The target was a DUF3106 domain-containing protein from Flaviaesturariibacter.

Target sequence: MTPDQMRTRLAELQEEWKKYEYLVKARFPTDAEWKAFQQANREQLERARQLKEELIRLRWSLLSEDEKQKARDINRMMRDDSEGPKP

Starting minibinder, 90 residues: SSPEDRRIRANIEYLLRLLDRRIESPSLTKVERKHFAWMRKKLRKARASKDPDRRKRIYLQVREIVRRVAALFPESVDANDLAAFFKATS

The predicted pose of the binder on its target:
């Protein structure tokens, strides 16, 4: 897949993502209501997860090497001890 | 306790409730799960700390990670919601 094909696919997925955004943003006063909503909409939420996974893969492929290094730095910071970041 | 530390503790309680729900959502990707599990671990440590300076350091570390994740992955609605919360409460 060329970079132009990746950008076209990314735009298509971003448009489809808008259809699911309300499900991910939904808030509920109780855990029971939240769990019932998630269970009732499980298939759509799983589709939203699949869309996000593809969007993240395409975003990663389109990142510059400098931006990829920033992502690797995040992972490194999370692997370090819990006492704080290195100097 | 200082007003700043009371705000940080309240923010941590809110964030932990949000993260507890989001980590179990079917919409969460594997990458997001790793990030949010780390954030929850750090915030639980900050909540348990008796040292306000250590609590603030951990809180700010989580804020910085959220900012970096949201900047690189705008498709992560949850990371962007977290980043917006940190910005609004700074």
């Amino acid at each position: 897949m060329t970079p132009d094909q990746m950008r076209t696919r990314l735009a298509e997925l971003q448009e489809e993502w808008k259809k699911y955004e309300y499900l991910v943003k939904a808030r509920f006063p109780t855990d029971a209501e939240w769990k019932a909503f998630q269970q009732a909409n499980r298939e759509q939420l799983e589709r939203a997860r699949q869309l996000k996974e593809e969007l993240i893969r395409l975003r990663w492929s389109l990142l510059s090497e400098d931006e990829k290094q920033k992502a690797r730095d995040i992972n490194r910071m999370m692997r370090d001890d819990s006492e704080g970041p290195k100097p | 306790s200082s007003p700043e530390d009371r705000r940080i503790r309240a923010n941590i309680e809110y964030l932990l409730r949000l993260l507890d729900r989001r980590i179990e959502s079917p919409s969460l990707t594997k990458v997001e799960r790793k990030h949010f599990a780390w954030m929850r671990k750090k915030l639980r440590k900050a909540r348990a700390s008796k040292d306000p300076d250590r609590r603030k350091r951990i809180y700010l570390q989580v804020r910085e990670i959220v900012r970096r994740v949201a900047a690189l992955f705008p498709e992560s609605v949850d990371a962007n919601d977290l980043a917006a919360f940190f910005k609004a409460t700074s």

Every structure and binding outcome here was computed, with no measured affinity behind it.

Trial 1, R21I, left predicted binding about the same. In the binder's first helix, R21 formed a salt bridge with target D31, hydrogen-bonded to the backbone of target F28 and lay against target W34. Isoleucine touched D31 and W34 but could make neither polar bond. New contacts elsewhere, including a hydrogen bond from binder E75 to target Q14, may have compensated. The starting design remained the running best.

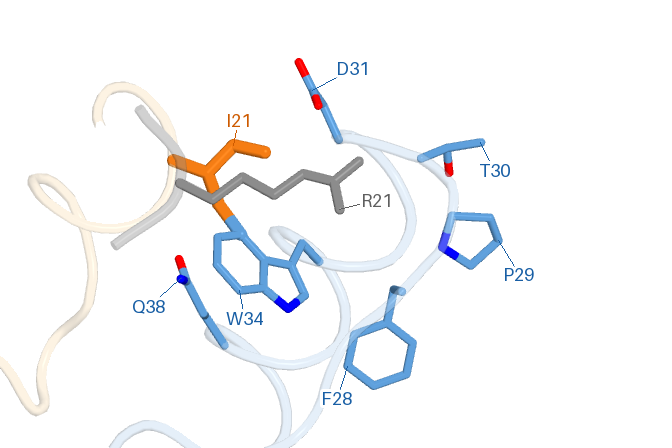
R21I near target F28, D31 and W34, with the old side chain gray, the new one orange and target residues blue. Dashes in these pictures mark polar contacts in a single prediction; the description keeps to bonds found in a majority of the models.

Trial 2, R21A, was neither favored nor disfavored by the calculation. Alanine gave up the same polar bonds but still met target W34, adding a hydrogen bond through its own backbone. All three residues tried here touched W34, so that contact may have mattered more than the charge. R21 stayed.

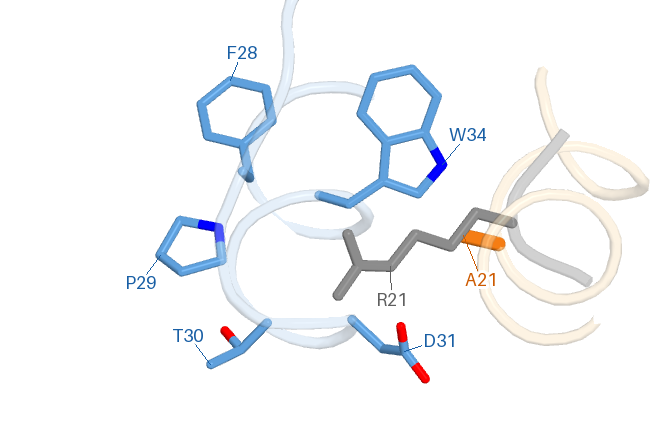
R21A beside target F28, D31 and W34.

Trial 3, F73E, was predicted to strengthen binding and became the running best. In the loop after the binder's third helix, F73 had rested on target I56, whereas glutamate found no lasting partner. Binder T29 picked up I56, and binder V77 lost target W17. These contacts did not readily explain the gain, though a polar side chain may have suited this loop better than a purely hydrophobic ring.

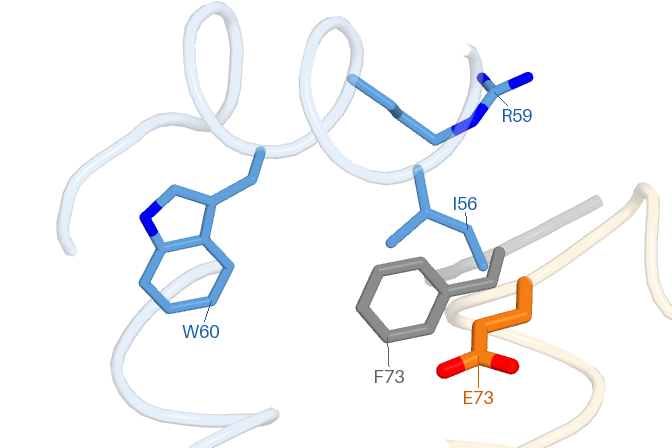
F73E with target I56, R59 and W60.

In trial 4, V77P made no appreciable difference to computed binding and was set aside. In the binder's fourth helix, proline sat against target V24 and K25 as valine had, suggesting that either compact nonpolar side chain could cover this patch.

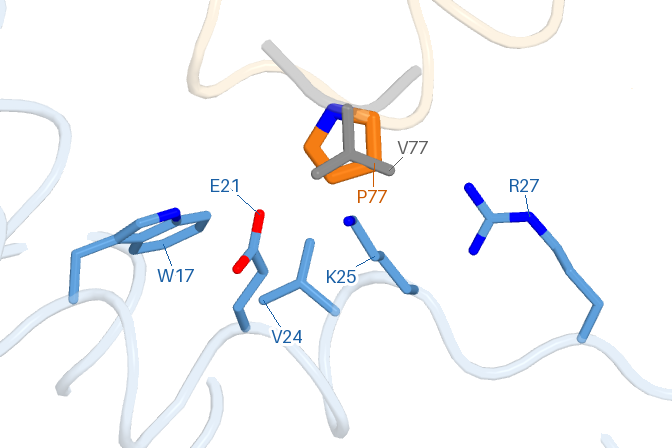
V77P among target W17, V24 and K25.

With E32Q in trial 5, computed binding went down, so E32 was retained. This glutamate in the binder's second helix had formed a salt bridge with target K52. Glutamine, similar in size but uncharged, held no persistent contact, and the backbone hydrogen bond from binder S27 to K52 also disappeared. Hydrogen bonds gained elsewhere, including one from the binder's E75 backbone to K52, apparently could not replace the charge pair.

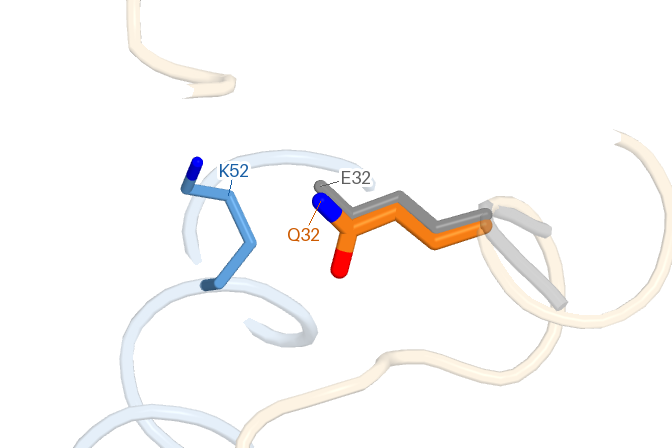
E32Q next to target K52.

Trial 6, P74R, was predicted to bind about as well as the running best and was not kept. The binder's loop proline had leaned on target R59, and the swap put a positive charge near that arginine instead. Like charges repel, but the long, flexible side chain may have limited the cost.

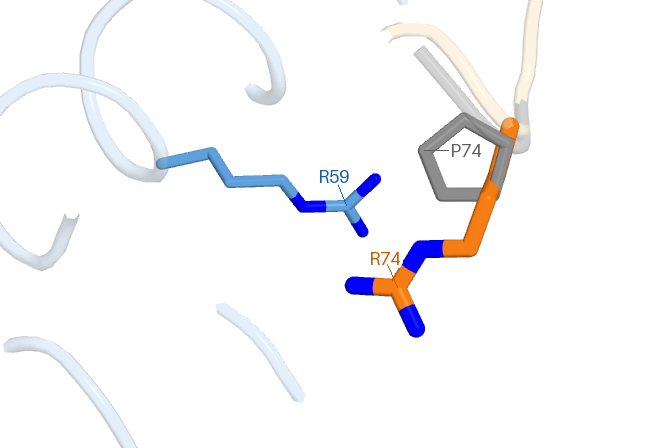
P74R alongside target R59.

Trial 7 tested S27Q, and computed binding held level. In the loop between the binder's first two helices, serine touched target L45 and hydrogen-bonded through its backbone to target K52. Glutamine preserved both, reached target V24 and added a side-chain hydrogen bond to K52. The cost of ordering a longer polar side chain perhaps cancelled those additions, and S27 stayed.

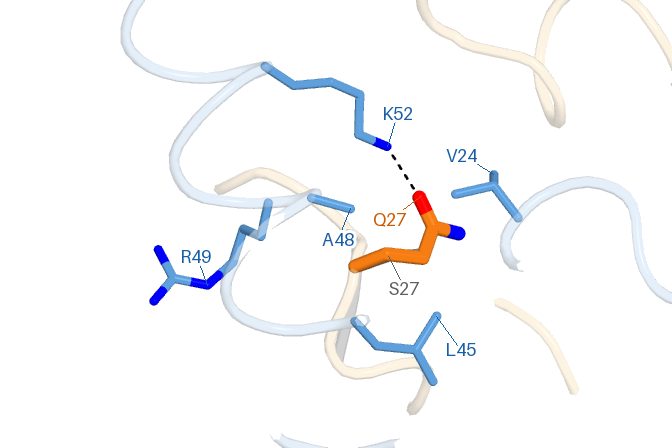
S27Q with target V24, L45 and K52.

In trial 8, the calculation was indifferent to R57Y, which was dropped. In the binder's third helix, arginine had only grazed target E83, and tyrosine lay against neighboring G84 instead. Binder R22 also gained a hydrogen bond to the backbone of target V24. An aromatic ring seemed to offer little against the target's polar tail.

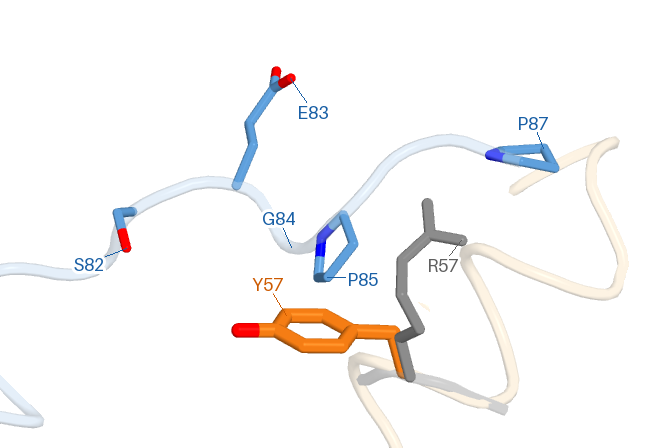
R57Y by target E83, G84 and P85.

Trial 9, K42Y+V69W, was predicted to destabilize the complex greatly, and both swaps were discarded. In the binder's second helix, K42 had brushed target D81 and E83, while tyrosine met target S82. In the third helix, V69 had nestled against target I74, while tryptophan made no sustained contact. The binder shifted, losing the bond from its R21 to target F28 and the contacts of its R68 and L72 with target M77 and A71. Tryptophan may have been too bulky for the valine's place, but neither swap was tested alone.

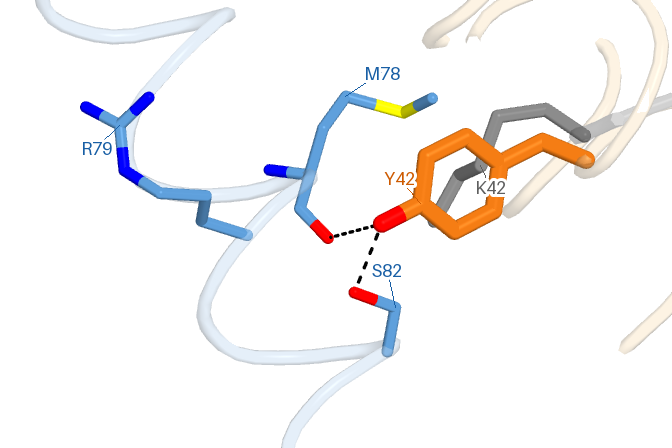
K42Y near target M78, R79 and S82, with the old binder laid onto the new pose.

Trial 10, T29W, was predicted to bind far more weakly and was rejected. In the binder's loop before the second helix, tryptophan touched the same target residues as threonine: K52, E53 and I56. However, the backbone hydrogen bond from binder S27 to K52 was lost, as it had been with E32Q. The large ring plausibly disturbed the loop's close fit around that lysine.

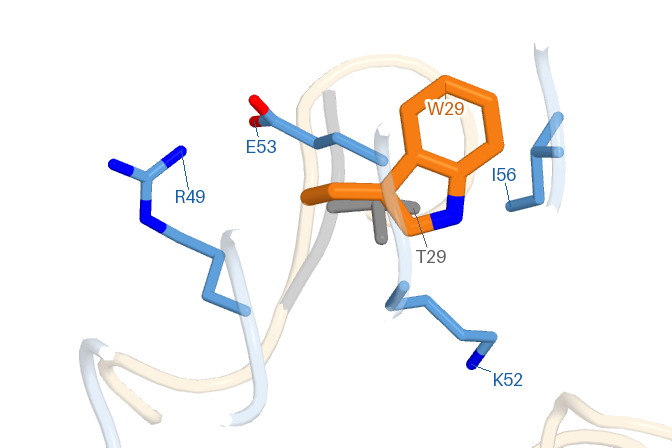
T29W facing target K52, E53 and I56.

Trial 11, A37E, left computed binding essentially unchanged and was not adopted. Neither residue engaged the target from this position in the binder's second helix, so the added charge presumably had nothing to pair with.

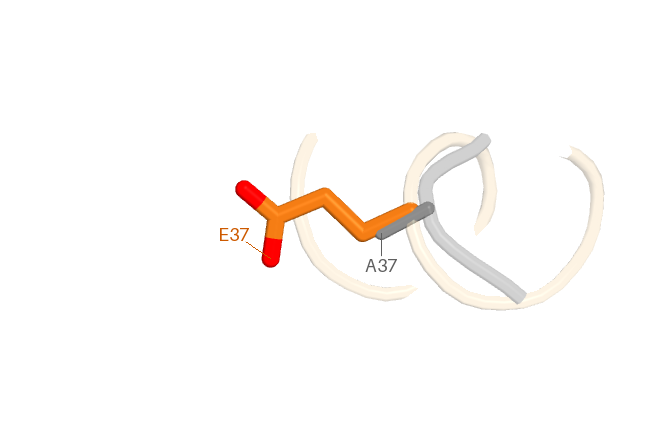
A37E, with no target residue close enough to be drawn.

Trial 12, R22F, was favored by the calculation and joined F73E in the running best. In the binder's first helix, R22 had held its positive charge close to target R27. Phenylalanine settled against that arginine instead. The gain probably came from removing the repulsion, from offering an aromatic face of the kind arginine often lies on, or from both.

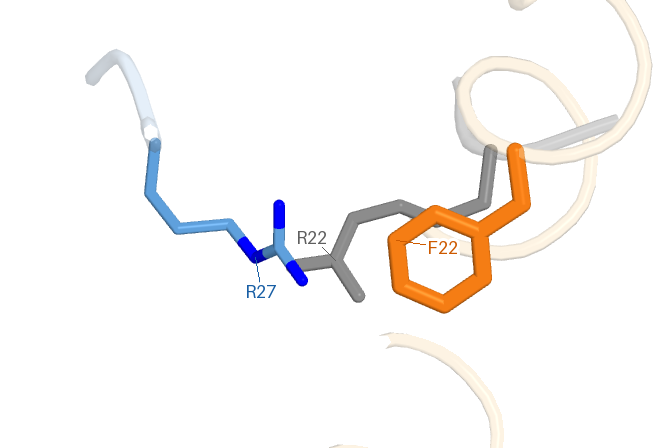
R22F beside target R27.

In trial 13, E73Y neither raised nor lowered predicted binding appreciably, and E73 remained. Tyrosine restored this loop position's contact with target I56, and the backbone of binder L72 hydrogen-bonded to target R59. Meanwhile binder E75 traded target L55 for I56, and binder R54 lost its salt bridge to target E83. Negative charge thus seemed unnecessary at position 73, although tyrosine's hydroxyl left a preference for some polarity possible.

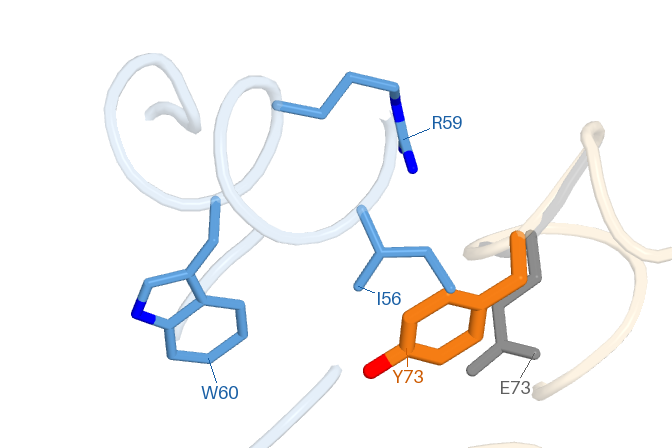
E73Y near target I56, R59 and W60.

Computed binding stayed about the same with E24T in trial 14, and the swap was left out. In the binder's first helix, glutamate had skimmed target W34, K35 and Q38. Threonine made firmer contact with W34, but the salt bridge between binder R54 and target E83 was lost, possibly offsetting it.

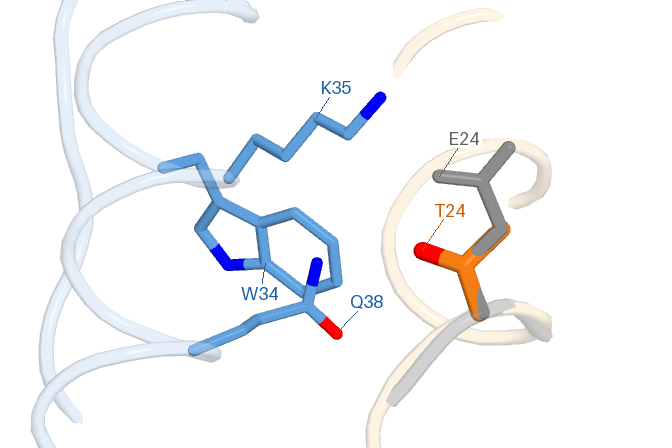
E24T with target W34, K35 and Q38.

Trial 15, I58F, had no clear effect on predicted binding, so I58 stayed. In the binder's third helix, isoleucine had been in marginal contact with target E83, and phenylalanine found no regular partner. Binder K34 gained contact with target M78, while binder R54 again lost its bridge to E83. The larger ring appeared to add nothing at this edge of the interface.

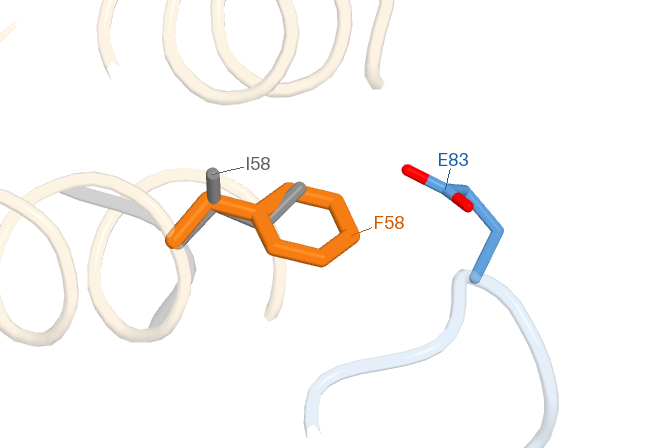
I58F by target E83.

Trial 16, L72V+V77P, was predicted to bind more tightly, and both swaps entered the running best. At the end of the binder's third helix, L72 had touched target K70, A71 and I74, and the shorter valine kept only I74. In the fourth helix, proline retained target V24 and K25 and also reached target W17, whose aromatic face is a natural partner for a proline ring. V77P alone had been neutral in trial 4, without reaching W17, so trimming L72 may have let the binder seat differently. That trial preceded R22F, however, and L72V was never tried alone, so the gain could be assigned only to the pair.

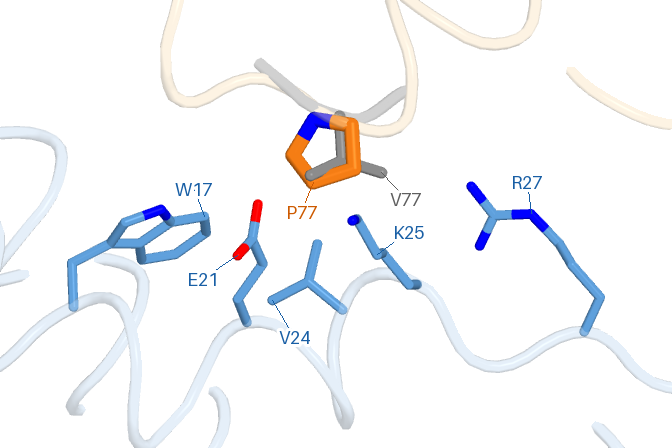
V77P, from the paired swap, with target W17, V24 and K25.

The overall best design carried R22F+L72V+F73E+V77P. It was predicted to bind far more tightly than the starting design, and its interface was modelled with confidence.

Final sequence: SSPEDRRIRANIEYLLRLLDRFIESPSLTKVERKHFAWMRKKLRKARASKDPDRRKRIYLQVREIVRRVAAVEPESPDANDLAAFFKATS

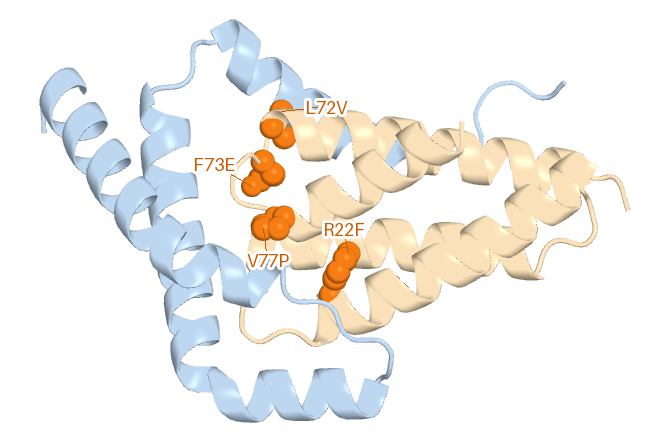
The whole final complex, with the target pale blue, the binder pale orange and the side chains that differ from the start as orange spheres.

Taken together, the predictions favored a binder that fitted closely around target K52, with an acidic side chain at binder position 32, a small one such as threonine at 29, and the backbone at 27 placed to accept a hydrogen bond. Beside target R27, they preferred an aromatic residue to a positive charge at binder position 22, while binder D78 and D81 supplied salt bridges. Compact nonpolar residues covered the hydrophobic patches: binder V69 and V72 on target I74, and binder P77 on target W17 and V24. Binder H35 and W38 against target M78, and binder E75 paired with target R59, also carried the modelled interface but were never varied.

Binder position 73 did better with glutamate than with phenylalanine and accepted tyrosine, while positions 21, 24, 27, 37, 57, 58 and 74 tolerated the swaps tried without benefit. The predictions argued against neutralizing binder E32, placing tryptophan at 29, or introducing the bulky K42Y+V69W pair.